# Mutations in a minibinder against a phage head-tail connector protein

The target was a phage gp6-like head-tail connector protein from Xanthomonadaceae. Its site was mostly helical, with exposed hydrophobic side chains among polar and charged ones, and an 82-residue minibinder met it through helices 1 and 4.

Target sequence: MIIELADAKQSLPVIHDADDELISSQIAAAQDFIEEYIGRSVPWTDGADPPSAVPVPFLIQQAARLLVDDYYFKKSDNTEAVRRMLNPYRINWGV

Starting binder: SDQEMMNKIQKLLIIAKRTGDVSKLEQVRDIVKSKYFKALSLENLQDVHAILDVYRDLIKGNPELLKVLEEIIKIVEDLIRQ

Predicted starting complex, target first:
Amino acid sequence: MIIELADAKQSLPVIHDADDELISSQIAAAQDFIEEYIGRSVPWTDGADPPSAVPVPFLIQQAARLLVDDYYFKKSDNTEAVRRMLNPYRINWGV
Amino acid sequence: SDQEMMNKIQKLLIIAKRTGDVSKLEQVRDIVKSKYFKALSLENLQDVHAILDVYRDLIKGNPELLKVLEEIIKIVEDLIRQ
């Protein structure tokens, strides 16, 4: 997962377990949005030989937290900021 | 660890933005003044700066938060320039 359930809960914050399945599905939705937007899986591998996984950048982790915040509170306040955080990681962006 | 410190900064930022709670940004300010933050690699400092810069726009409608955030950004920028 792009961020862990416990990590997302601390960011909301939520200290109970009643919404754990909901929040887990929202993390999955955030990962799908991010992967679709940037055009690659998260984490991705570098082009080395042998290839290695690239650690998830801090900007992408924060974008996921912002998306989960929007999903959990049923708003869309963070969409532009999320795109700004993700843009440096887009494949073939701007061409 | 560096990862735990950076994760704490990220979590405090999102809570501060959503709730308007200045004390969360004051905690970030304390972290960026610490000797452990000052020891971060240039790459990590630049990542933190990039996140803070996005938050400037996210909270620009809240002058109290923005004032503290701008202090934090300056501290990080000064560390990057060393």
């Amino acid at each position: 997962m792009i961020i862990e359930l416990a990590d997302a809960k601390q960011s909301l914050p939520v200290i109970h377990d009643a919404d754990d399945e909901l929040i887990s599905s929202q993390i999955a939705a955030a990962q799908d949005f991010i992967e679709e937007y940037i055009g690659r899986s998260v984490p991705w591998t570098d082009g080395a030989d042998p290839p290695s996984a690239v650690p998830v950048p801090f900007l992408i982790q924060q974008a996921a937290r912002l998306l989960v915040d929007d999903y959990y509170f049923k708003k869309s306040d963070n969409t532009e900021a999320v795109r700004r955080m993700l843009n440096p990681y887009r494949i073939n962006w701007g061409v | 660890s560096d990862q735990e410190m950076m994760n704490k900064i990220q979590k405090l930022l999102i809570i501060a933005k959503r709730t308007g709670d200045v004390s969360k940004l004051e905690q970030v300010r304390d972290i960026v003044k610490s000797k452990y933050f000052k020891a971060l690699s240039l790459e990590n400092l630049q990542d933190v700066h990039a996140i803070l810069d996005v938050y400037r726009d996210l909270i620009k409608g809240n002058p109290e938060l923005l004032k503290v955030l701008e202090e934090i950004i300056k501290i990080v920028e000064d560390l990057i320039r060393q």

All structures and changes in binding described here were predicted, not measured. Each mutant was built on and compared with the current lead, initially the starting binder.

## R18H

R18H appeared inconsequential for predicted binding and was not kept. In helix 1, arginine had hydrogen-bonded to the backbone of target S11 and L12 and formed a salt bridge with target D69. Histidine hydrogen-bonded to that aspartate and preserved packing against target F73. A new salt bridge from binder K17 to target D69 may have offset the losses.

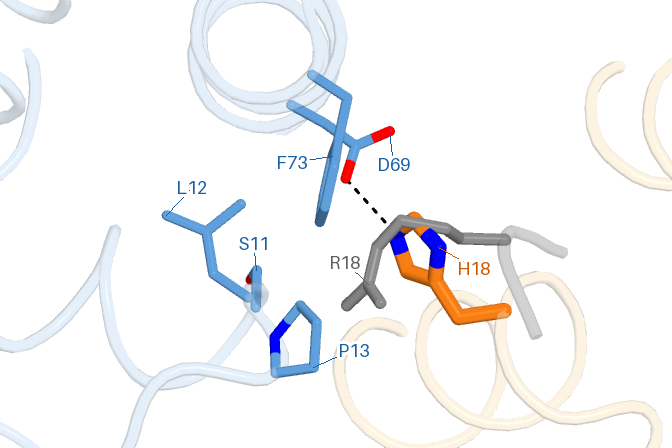
R18H beside target D69 and F73, with the old side chain gray, the new one orange and target residues blue. Each close-up shows one of several predicted models, with close polar atoms joined by dashes; some don't hold up in repeat predictions, and the text doesn't count them.

## Q3R

With Q3R, modelled binding stayed about where it was, and so did the lead. The helix 1 glutamine had rested against target F58, whereas arginine only grazed target Q61, suggesting that this particular contact with the ring mattered little.

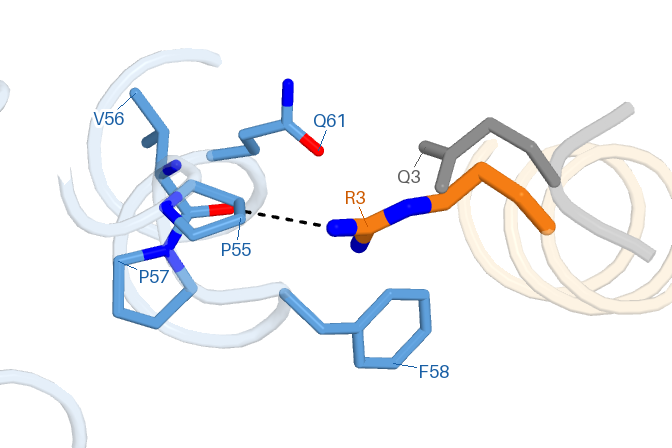
Q3R near target F58 and Q61.

## K11S

K11S tightened the predicted grip and became the current lead. Lysine's salt bridge from helix 1 to target D7 disappeared, but serine kept a hydrogen bond to target Q10 and added others to target S11 and R65. A small hydroxyl side chain probably fitted this polar cluster better than a long, charged one.

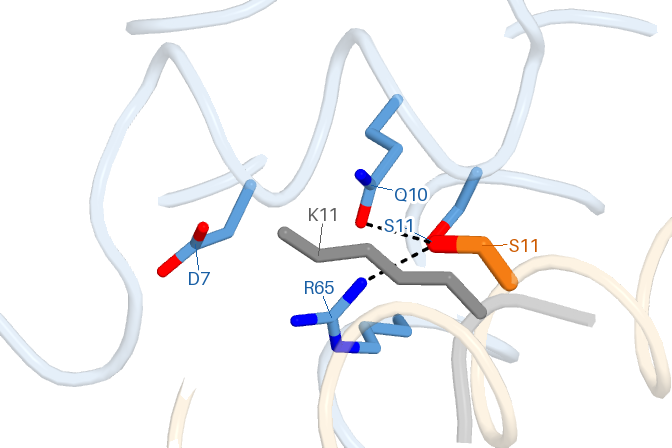
K11S among target D7, Q10, S11 and R65.

## D57E

With D57E in place, the binder was expected to bind about equally well, and the lead stood. Aspartate in helix 4 had formed a salt bridge with target R84, which the longer glutamate merely brushed. The ion pair apparently contributed little.

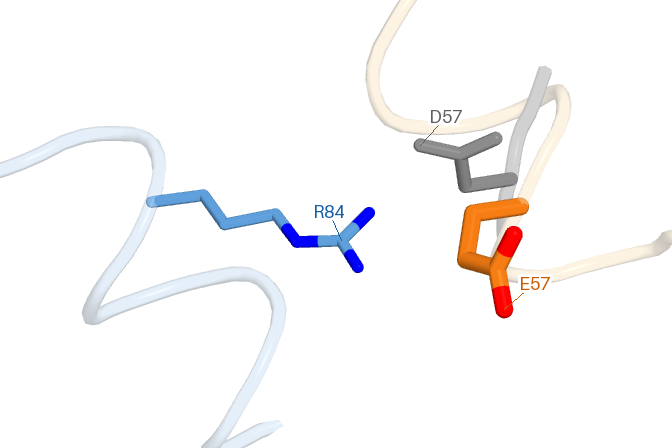
D57E beside target R84.

## S11Q

The S11Q mutant's affinity was estimated to be lower than the current lead's, so serine stayed. Glutamine retained the hydrogen bond to target Q10 but lost those to target S11 and R65. Like lysine, it may have been too long to engage all three.

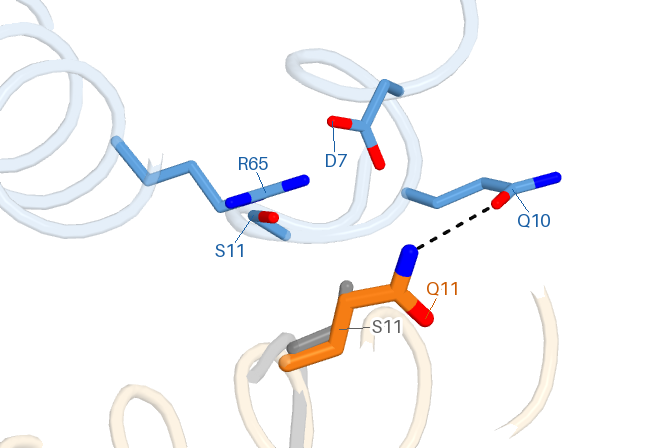
S11Q among target Q10, S11 and R65.

## R18V

R18V appeared detrimental to computed binding and was dropped. Arginine had engaged target D69, F73 and the L12 backbone, while valine scarcely reached the aspartate. A short, nonpolar side chain presumably could replace neither the reach nor the polar bonds.

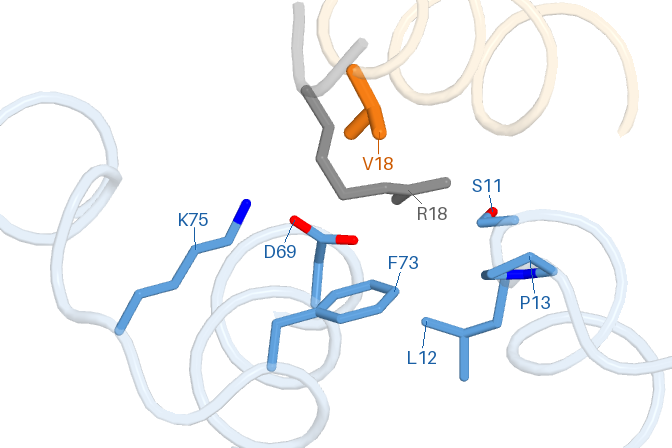
R18V near target L12, D69 and F73.

## Y55I

With Y55I, predicted binding became far better, giving a new lead. In helix 4, tyrosine had packed against target Q62 and M85 and hydrogen-bonded to the former, yet isoleucine made only glancing contact with target L66.

Those local contacts did not explain the gain. Removing the bulky ring may have let the binder settle differently: its N7 traded hydrogen bonds with target D7 and R65 for one to target Q62 and a backbone bond with R65, while its K17 gained a salt bridge to target D77.

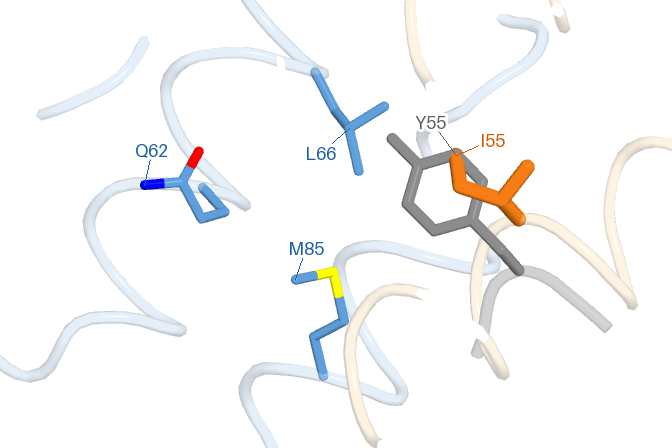
Y55I among target Q62, L66 and M85.

## N7D

N7D loosened the modelled grip and was set aside. The helix 1 asparagine's hydrogen bonds with target Q62 and R65 gave way to a salt bridge with that arginine. However, the new carboxylate also lay near target D7, and repulsion plus the lost bonds probably outweighed the attraction.

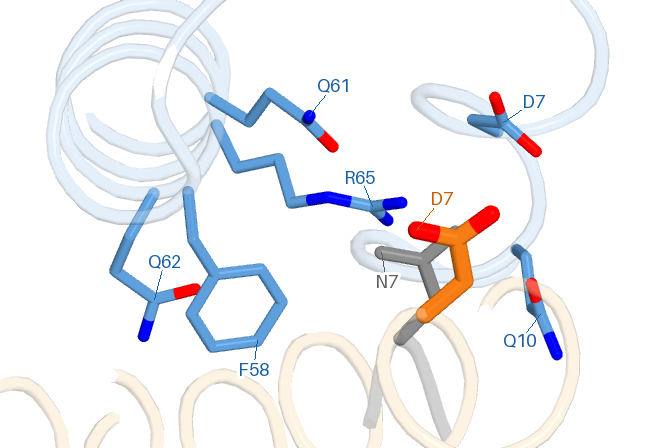
N7D near target D7, Q62 and R65.

## Q10Y

With Q10Y in place, the binder was expected to bind far worse, so glutamine remained in helix 1. Both side chains packed against target Q62 and R65, and tyrosine even added a hydrogen bond to the former's backbone. Its bulk may have disturbed the wider fit, since binder N7, I14 and L58 lost contacts with target Q62, R65 and N78, respectively.

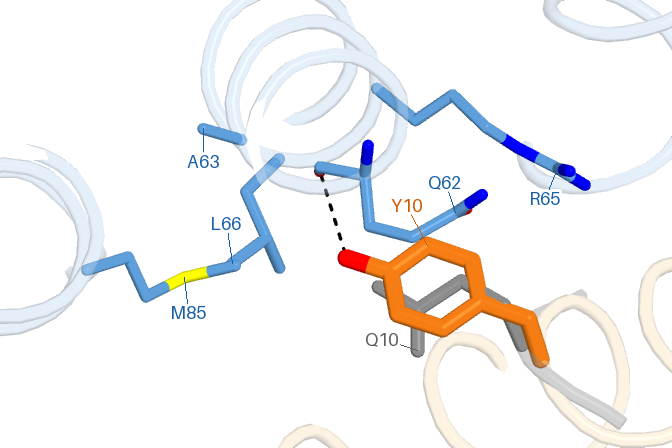
Q10Y beside target Q62, R65 and L66.

## A50V

The A50V mutant's affinity was estimated to be higher than that of the current lead, which it replaced. Like alanine, valine lay against target L59, and binder D47, nearby in helix 4, now touched that leucine too. The extra methyl groups plausibly covered this hydrophobic surface more fully.

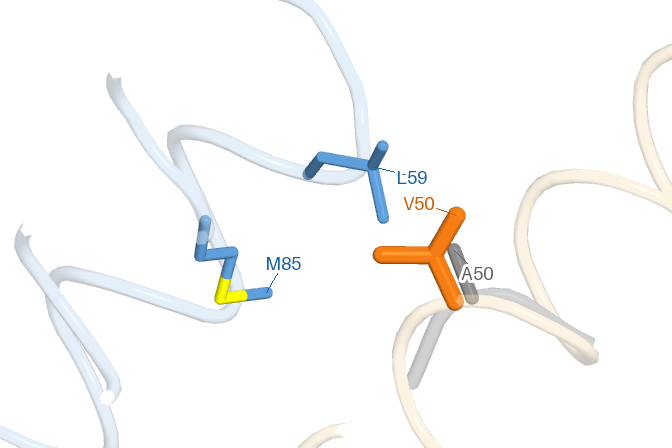
A50V near target L59 and M85.

## D57S

D57S appeared neutral for predicted binding and was not carried forward. Serine gave up the salt bridge to target R84 and only skimmed it and target A81, again suggesting that the charge pair was dispensable.

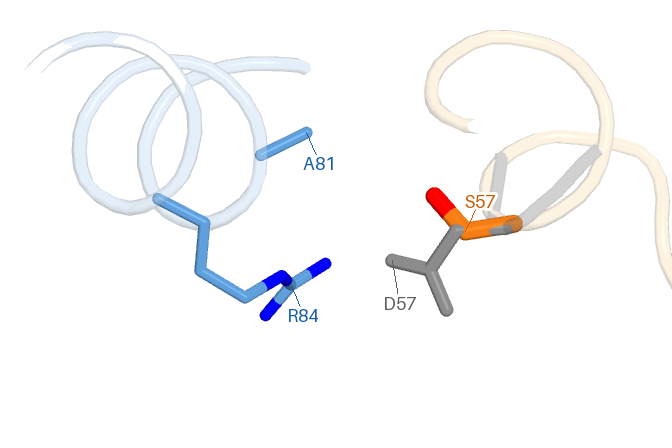
D57S beside target A81 and R84.

## D57H

As for D57H, computed binding stayed roughly level, leaving the lead unchanged. Histidine lost the bridge to target R84 and found no lasting contact in its place. Surface salt bridges often yield little because water competes for both charges, which could explain the tolerance here.

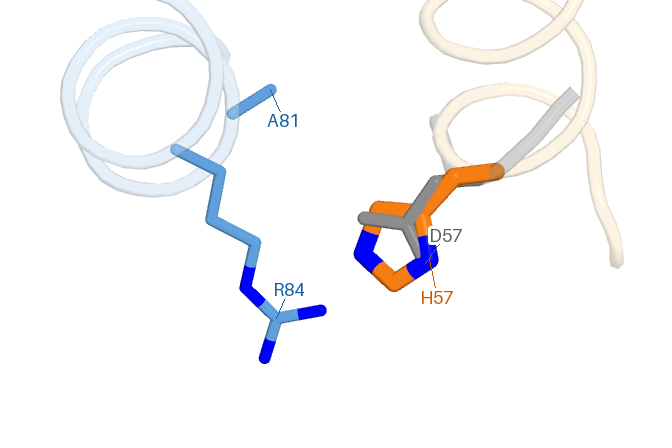
D57H near target A81 and R84.

## Q10N

Q10N weakened the predicted hold and was discarded. The shorter amide touched target F58 and hydrogen-bonded to target Q62, but no longer packed against target R65, and binder N7 lost its hydrogen bonds. Taken with tyrosine, this suggested that glutamine's length and slimness both mattered.

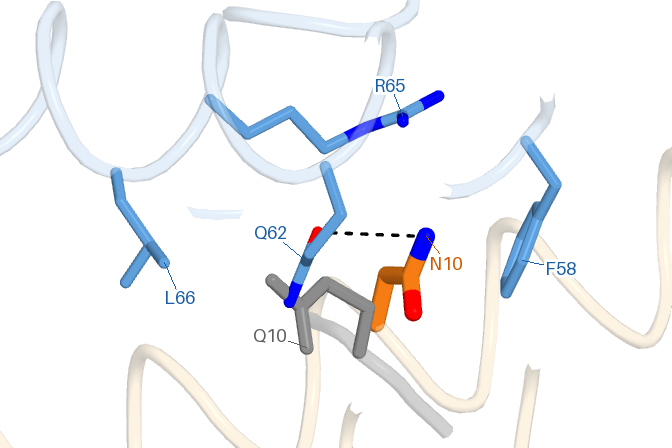
Q10N among target F58, Q62 and R65.

## L58G

With L58G in place, the binder was expected to bind far worse, and leucine was retained. It had packed from helix 4 against target N78 and A81, whereas glycine made no persistent contact. Lost packing was a likely cause, perhaps compounded by glycine's tendency to destabilize helices.

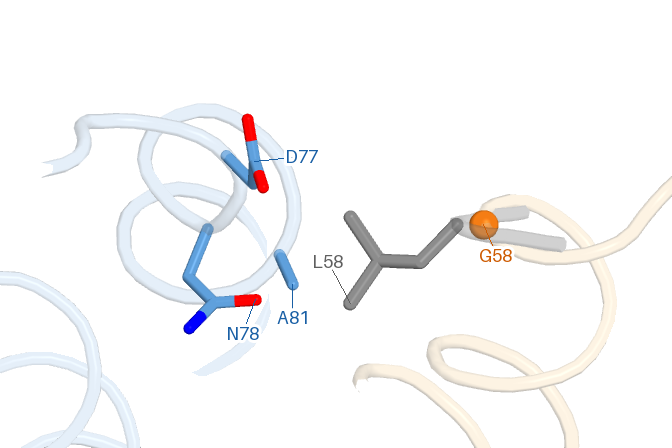
L58G near target N78 and A81.

## R18K

The R18K mutant's estimated affinity fell below the current lead's, so arginine stayed. Lysine preserved the contacts with target D69, F73 and the S11 backbone, leaving no obvious local explanation, although binder I14 and L58 lost some packing. Since histidine had been tolerated in the starting binder, a flat, hydrogen-bonding group may have mattered more than charge alone.

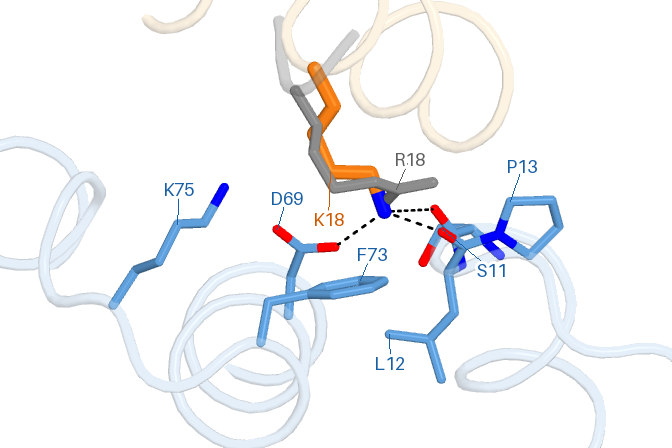
R18K beside target S11, L12, D69 and F73.

## L58H

L58H appeared strongly detrimental to predicted binding and was rejected. Histidine kept leucine's contact with target A81 but lost target N78. As with glycine, binder N7 rearranged its hydrogen bonds and binder I14 left target S11, suggesting that leucine helped seat the whole interface.

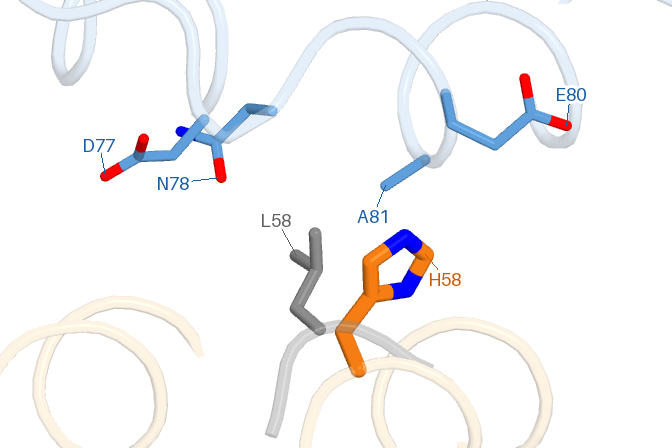
L58H near target N78, E80 and A81.

## The final design and what the target wants

The best design was K11S/A50V/Y55I, with a confidently modelled interface and far better predicted binding than the start.

Final sequence: SDQEMMNKIQSLLIIAKRTGDVSKLEQVRDIVKSKYFKALSLENLQDVHVILDVIRDLIKGNPELLKVLEEIIKIVEDLIRQ

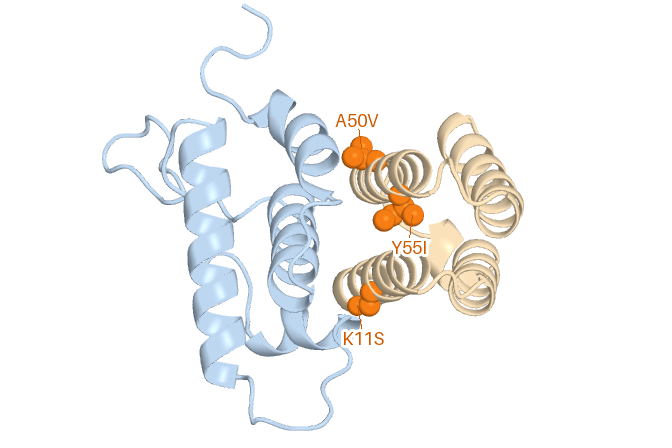
The final complex, with the target pale blue, the binder pale orange and the K11S/A50V/Y55I side chains as orange spheres.

On binder helix 1, the predictions favored neutral polar residues of closely matched size: N7 and Q10 against target Q62 and R65, and serine at 11 against target Q10, S11 and R65. Arginine at 18 suited target D69 and F73, with histidine comparable where tested.

On helix 4, they favored aliphatic side chains: valine at 50 against target L59, isoleucine over tyrosine at 55, and leucine at 58 against target N78 and A81. Binder M6, I14, I51 and V54 also supplied hydrophobic packing but were never varied, while positions 3 and 57 tolerated the mutations tried.

The predictions argued most strongly against tyrosine at binder position 10 and glycine or histidine at 58. They also disfavored aspartate at 7, asparagine at 10, long side chains at 11, and valine or lysine at 18. Overall, they favored side chains that fitted their surroundings over those that simply added a hydrogen bond or salt bridge.